Side-chain changes in a minibinder against a Triparma glutathione transferase

The target is a glutathione transferase from Triparma, possibly a single domain of it: MNPRKEFEKLKATDVFYNRLCSAEANSFENVAFFVAGVLSATFMKVDPQLITEYCGFWIAMRLLHTVTFISAWGNVGVAIAAVRTASYVFAAAAASSLVLFAAQASS

The starting design is an 89-residue minibinder: MLLEAIFKLLFALFNGGSPKEIIKVLRELLEAMPEVKDELKRRAKYNRHAAFFAIRELQYLQFVIQILMAILKKQEEEEEEEEEERRRR

The site is helical and largely hydrophobic. Binder helix 1 lies against target Phe57, Ala60, Leu64 and Val67, while helix 2 reaches target Leu63, Ile70 and Trp73. Helix 3 runs from target Trp73 past target Ile59 to target Thr52, and its Glu57 forms a salt bridge with target Arg62 and a hydrogen bond with target Ser27. Residues not marked as the target's belong to the binder. All structures, and all verdicts on whether binding rises, falls or holds, are computed rather than measured.

The first design examines isoleucine in place of Leu61 and arginine in place of Gln75. Predicted binding is enhanced. Ile61 keeps the leucine's contacts with target Arg62 and Leu63 but gives up target Ile59. Farther along helix 3, where glutamine only grazes the surface, Arg75 rests against target Pro48 and Gln49 and hydrogen bonds to target Gln49 and Thr52. Arginine's longer reach plausibly explains the gain, although neither change is tested alone. This becomes the working design.

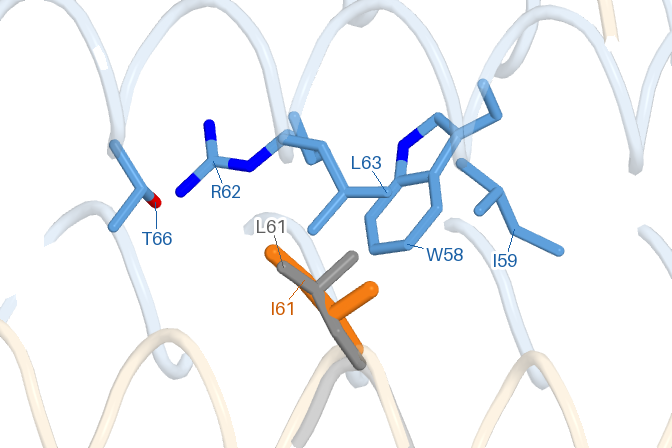
Isoleucine in place of Leu61 near target Ile59, Arg62 and Leu63, with the old side chain gray, the new one orange and the target's residues blue. Each close-up shows one of several predicted models, with close polar atoms joined by dashes; a bond that most other predictions lack is treated as absent in the text.

Combining aspartate in place of Ala51, tryptophan in place of Tyr60 and glutamate in place of Ile65 appears highly detrimental to predicted binding. Trp60 keeps the tyrosine's partners and adds target Arg62, but Asp51 loses target Trp73, Glu65 loses target Ile59, and the binder shifts on the site. Charges placed against these hydrophobic residues are a likely cause. The working design stands.

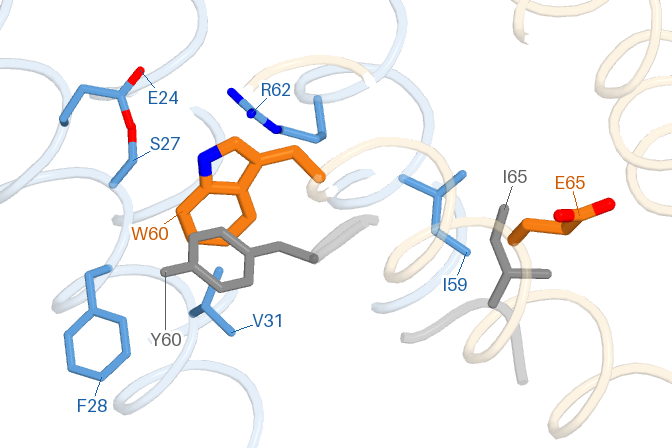
Tryptophan in place of Tyr60 and glutamate in place of Ile65, with target Phe28, Val31, Ile59 and Arg62.

If the binder takes methionine in place of Ala51 and valine in place of Leu72, it is expected to bind less strongly. Met51 meets target Ile70 instead of target Trp73, and the shorter Val72 no longer holds target Thr52. Helix 1 contacts also rearrange. Poorer fit toward either end of the site could be responsible, and neither change is kept.

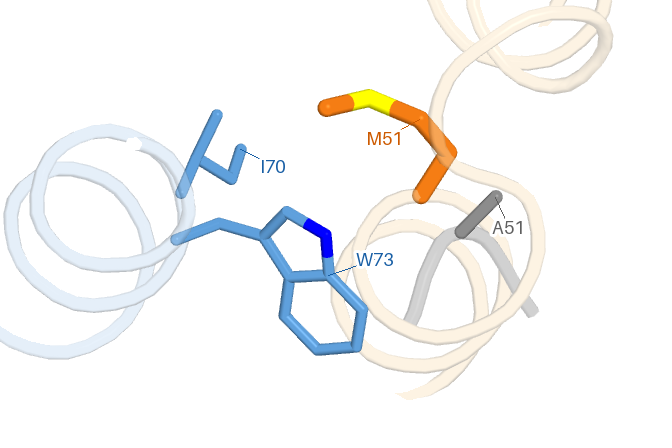
Methionine in place of Ala51, with target Ile70 and Trp73.

With phenylalanine in place of Leu2, tryptophan in place of Ile61 and leucine in place of Phe63, the modelled interface becomes much weaker. Phe2 adds target Leu63 and Trp61 adds target Trp58, while position 63 loses a marginal contact with target Val35. Elsewhere, Leu9 leaves target Ile59 and Ala50 leaves target Phe69. The larger rings may gain neighbours at the expense of the surrounding fit. The design is set aside.

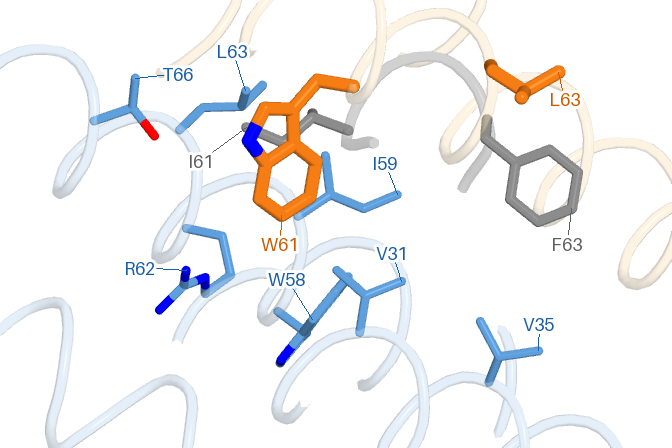
Tryptophan in place of Ile61 and leucine in place of Phe63, with target Val35, Trp58, Arg62 and Leu63.

For this binder, glutamate in place of Ala50, histidine in place of Phe53 and alanine in place of Val64 together help predicted binding. Their partners on the target hardly differ: Glu50 still meets target Phe69 and Trp73, His53 keeps target Glu24 and Phe69 while losing target Ala23, and Ala64 remains against target Phe34, Trp58 and Ile59. A smaller residue may let helix 3 settle more comfortably, but the contacts do not explain the gain. All three changes enter the working design.

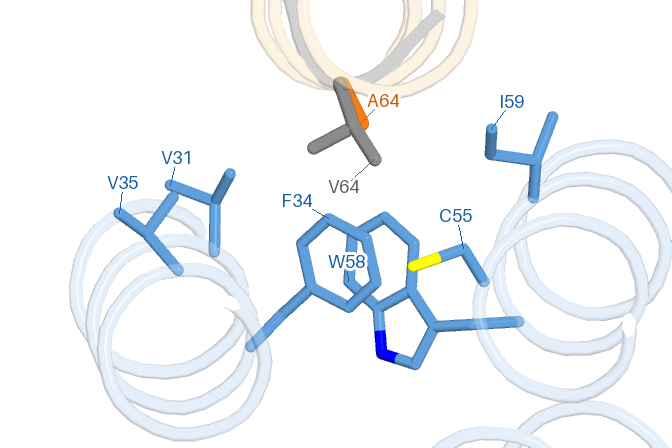
Alanine in place of Val64, with target Phe34, Trp58 and Ile59.

Histidine in place of Asn47, with phenylalanine in place of Leu68, is expected to leave the complex about as stable as before. In the loop preceding helix 3, His47 stays against target Trp73 without the asparagine's hydrogen bond. Phe68 retains target Thr52, Cys55 and Ile59 and adds target Gly56, while Ala64 loses target Ile59. The ring seems to find room, but the pair offers no net benefit and is not adopted.

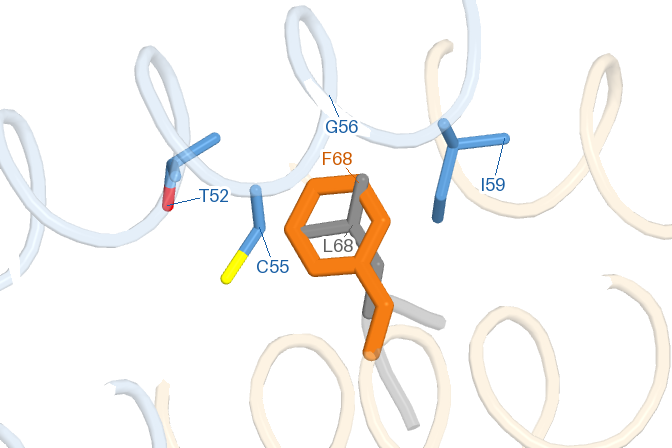
Phenylalanine in place of Leu68, with target Thr52, Cys55, Gly56 and Ile59.

Here histidine in place of Asn47 is examined again, now with asparagine in place of Arg89. Computed binding is enhanced. His47 again touches target Trp73 without the hydrogen bond, and His53 loses target Glu24. Position 89, at the end of the chain, has no stable target partner in either form. The contacts leave the improvement unexplained, and it cannot be assigned to one change. Both join the working design.

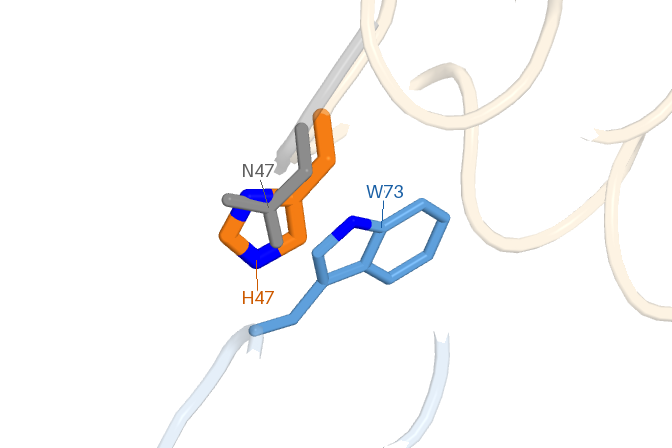
Histidine in place of Asn47, with target Trp73.

Aspartate in place of Phe11, paired with leucine in place of Tyr60, appears largely inconsequential for predicted binding. Position 11 in helix 1 makes no lasting target contact before or after. Leu60 covers target Ser27, Phe28 and Val31 as tyrosine does, suggesting that this patch accepts a nonpolar side chain without a ring or hydroxyl. The working design retains Phe11 and Tyr60.

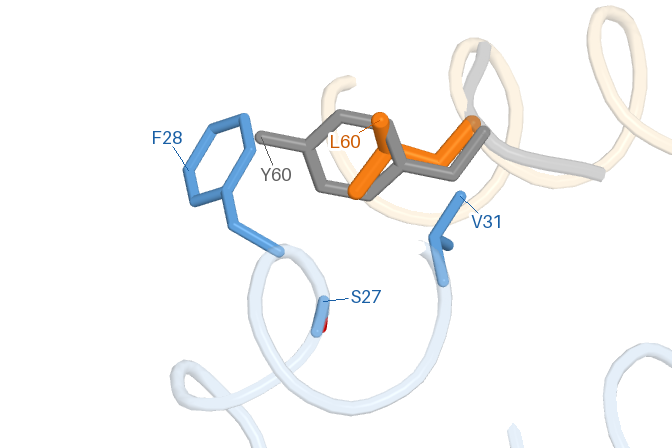
Leucine in place of Tyr60, with target Ser27, Phe28 and Val31.

If the binder carries alanine in place of Leu10, phenylalanine in place of Ala51 and asparagine in place of Arg75, it is predicted to bind far less strongly. Ala10 loses target Phe57 and Ala60, and Phe51 leaves target Trp73 to brush target Ile70. Asn75, much shorter than arginine, makes neither hydrogen bond to target Gln49 and Thr52. Three separate patches lose contact, so each may share in the decline. None of the changes is kept.

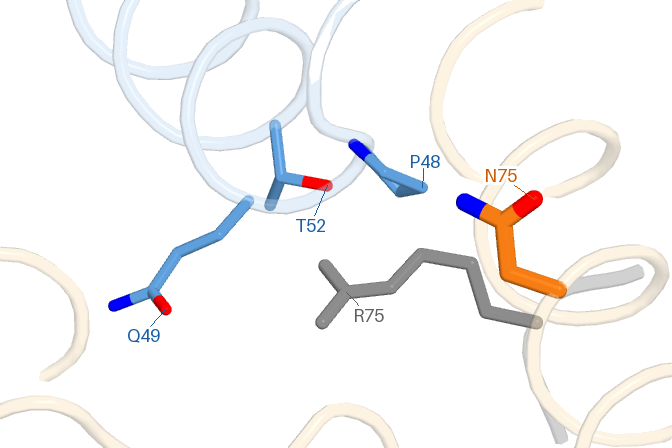
Asparagine in place of Arg75, with target Pro48, Gln49 and Thr52.

With alanine in place of Leu2 and arginine in place of Leu72, the computed interface becomes much weaker. The leucines rest on target Val67 and Thr52, respectively, whereas their replacements only skim them. Ile6 and Leu10 also lose target Ala60. The two leucines may help seat the helices, a role for which a lone methyl group and a flexible charged chain seem poorly suited. Both leucines stay.

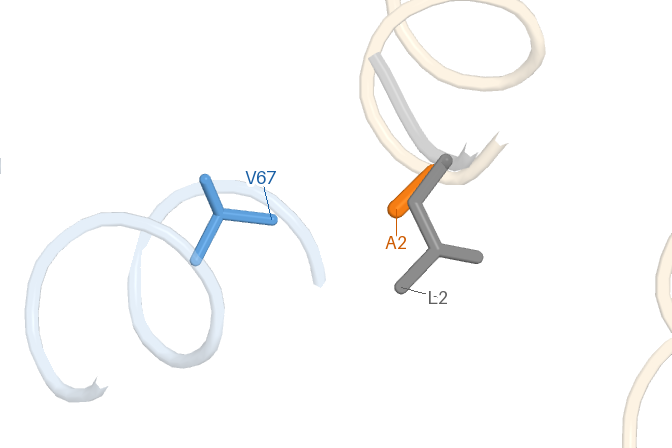
Alanine in place of Leu2, with target Val67.

For this binder, methionine in place of Glu50 together with aspartate in place of Tyr60 hinders predicted binding. Met50 keeps target Phe69 and Trp73 and adds target Phe16. Asp60 retains only target Val31, losing target Ser27 and Phe28. A short, charged residue on that mostly nonpolar patch probably costs more than the methionine can return. The working design is unchanged.

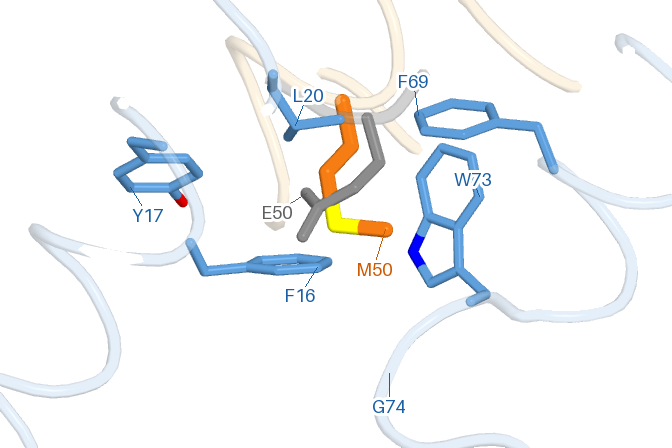
Methionine in place of Glu50, with target Phe16, Phe69 and Trp73.

Tyrosine in place of both Leu2 and Leu58 is expected to weaken the complex greatly. Tyr2 keeps target Val67 and adds target Leu63, and Tyr58 in helix 3 meets target Thr66 just as leucine does. No lost contact accounts for the result. The rings may be too bulky, or their hydroxyls poorly accommodated, and the design is dropped.

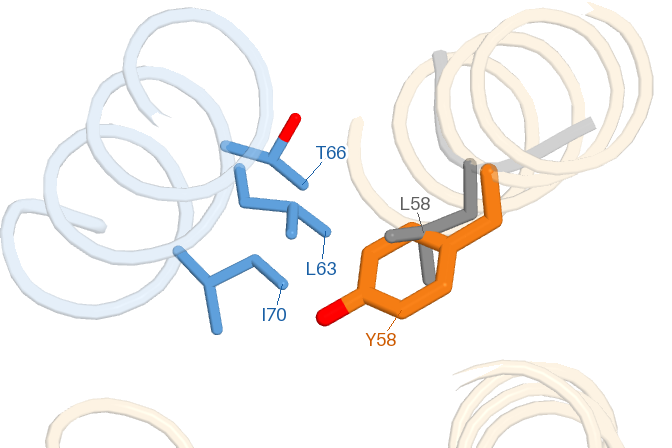
Tyrosine in place of Leu58, with target Leu63, Thr66 and Ile70.

The next design examines glutamine in place of Ile6 and lysine in place of Leu72. Predicted binding is sharply diminished. Gln6 stays against target Leu63 and Leu64 and forms hydrogen bonds to the backbone of target Ala60 and Leu64. However, Lys72 loses target Thr52, and Leu10 loses target Phe57 and Ala60. The new bonds may not repay the cost of burying a polar amide, and the lysine may add a penalty of its own. Neither is retained.

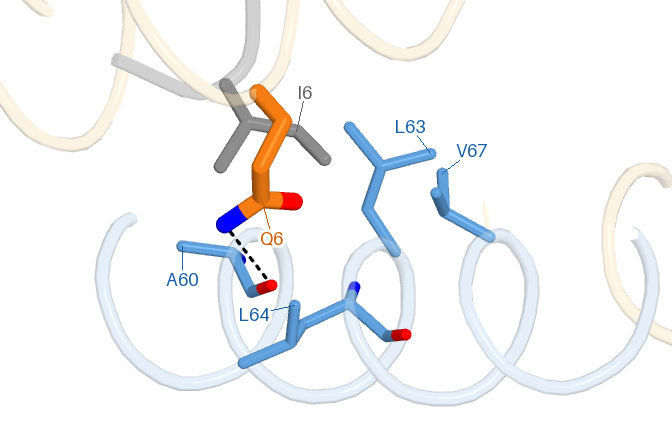
Glutamine in place of Ile6, with target Ala60, Leu63 and Leu64.

Valine in place of Ile6, with tyrosine in place of Phe63, appears to matter little for modelled binding. Val6 holds target Ala60 and Leu63 but not target Leu64, and Tyr63 gives up target Val35. Valine preserves the branched, nonpolar character of isoleucine, which may be why it is tolerated. The working design keeps Ile6 and Phe63.

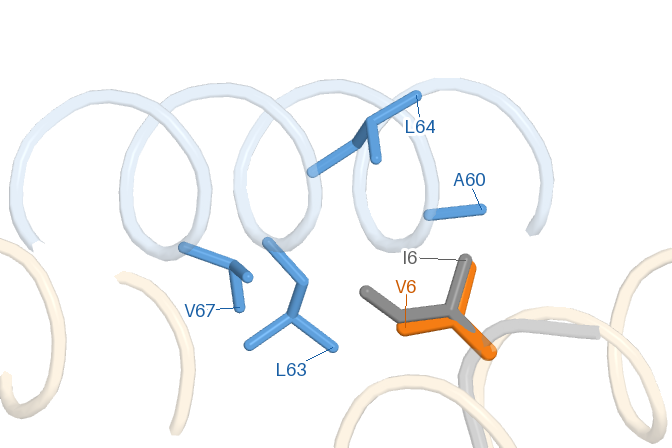
Valine in place of Ile6, with target Ala60, Leu63 and Leu64.

If the binder has isoleucine in place of Leu40 and tyrosine in place of Ile61, it is expected to bind less strongly. Ile40 in helix 2 preserves the contacts with target Ile70 and Trp73. Tyr61 adds target Trp58 and a hydrogen bond to target Arg62, yet Ile6, Leu9 and Ala54 each lose a partner. As with tryptophan earlier, a ring at this central position may disturb neighbouring packing. The changes are discarded.

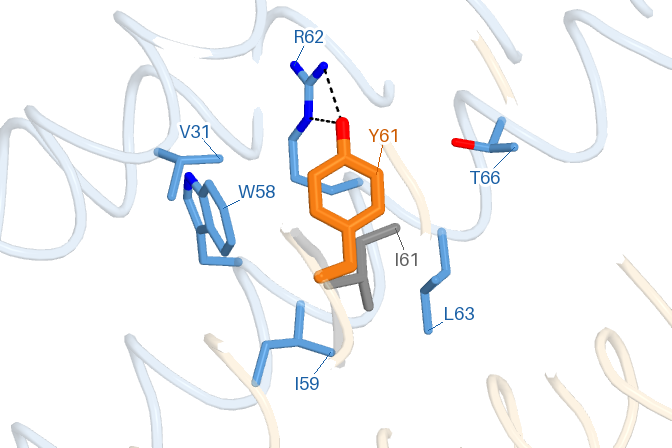
Tyrosine in place of Ile61, with target Trp58, Arg62 and Leu63.

With methionine in place of Leu9, phenylalanine in place of Leu13 and leucine in place of Ala51, the predicted interface becomes much weaker. Each keeps its partners: target Ile59 and Ala60 for Met9, target Thr52 and Gly56 for Phe13, and target Trp73 for Leu51. However, Ile6 loses target Ala60 and Leu64, and Leu10 loses target Phe57. Longer or bulkier side chains may prop helix 1 away from the surface. The working design stands.

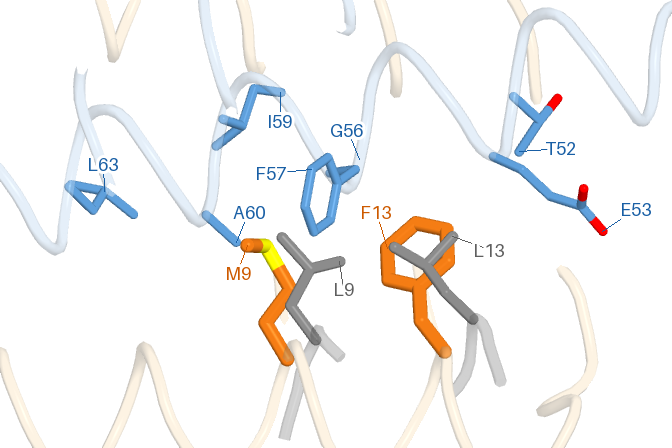
Phenylalanine in place of Leu13 and methionine in place of Leu9, with target Thr52, Gly56, Ile59 and Ala60.

For this binder, lysine in place of both Glu57 and Ile65 severely hinders predicted binding. The variant cannot be placed reliably on the target, so its contacts are unknown. In the working design, Glu57 pairs with target Arg62 and Ser27, and Ile65 lies on target Ile59. Lysines would presumably bring charge repulsion to the first site and an unpaired charge to the second. Neither is adopted.

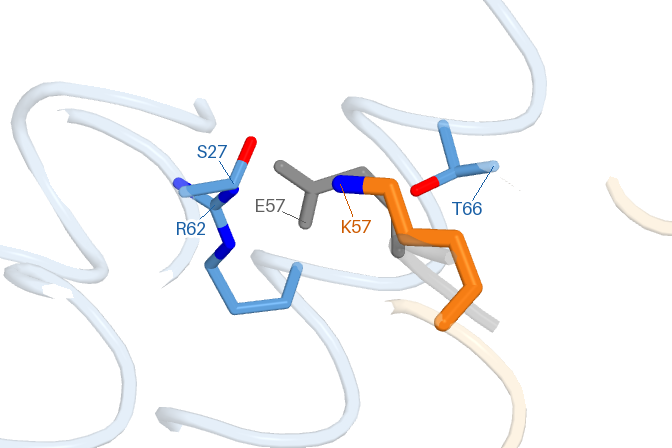
Lysine in place of Glu57, laid onto the working design's pose, with target Ser27, Arg62 and Thr66.

The best design overall carries His47, Glu50, His53, Ile61, Ala64, Arg75 and Asn89. It is predicted to bind far better than the starting design, and its interface is modelled with confidence.

Its sequence is: MLLEAIFKLLFALFNGGSPKEIIKVLRELLEAMPEVKDELKRRAKYHRHEAFHAIRELQYIQFAIQILMAILKKREEEEEEEEEERRRN

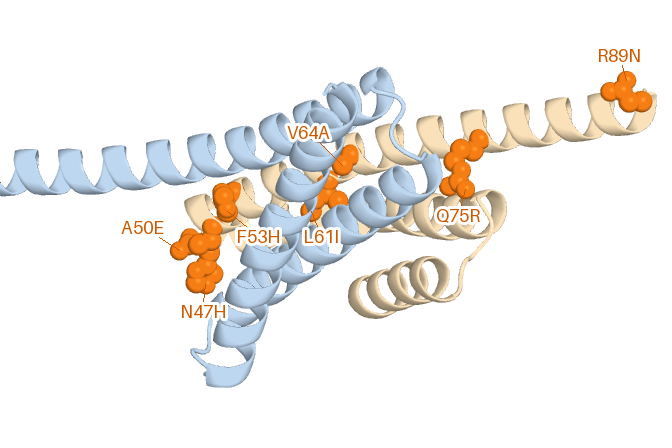
The whole final complex, with the target pale blue, the binder pale orange and the side chains that differ from the start as orange spheres.

The predictions favor a closely fitted, mostly aliphatic face with polar groups at specific points, although every design combines changes and the preferences at single positions are therefore inferred. In helix 1, Leu2, Ile6, Leu9, Leu10 and Leu13 cover the target from its Thr52 to its Val67. In helix 3, the favored pattern is alanine at positions 51 and 64, leucine at 58 and 72, and isoleucine at 61 and 65. Glu57 supplies a negative charge opposite target Arg62, and Arg75 a long hydrogen-bond donor for target Gln49 and Thr52. His47, Glu50 and His53 sit around the aromatic patch of target Phe69 and Trp73. Valine at position 6, leucine at 60 and phenylalanine at 68 appear tolerable.

The predictions disfavor enlarging Ala51, placing aromatic rings at positions 2, 58 or 61, and shortening Leu2, Leu10, Leu72 or Arg75. They also go against designs that put polar or charged residues at hydrophobic contacts, as with glutamine at 6 or charges at 60, 65 and 72, or that reverse the charge at 57. An added contact or hydrogen bond does not by itself improve predicted binding, and changes that gain one by loosening the surrounding packing are best avoided.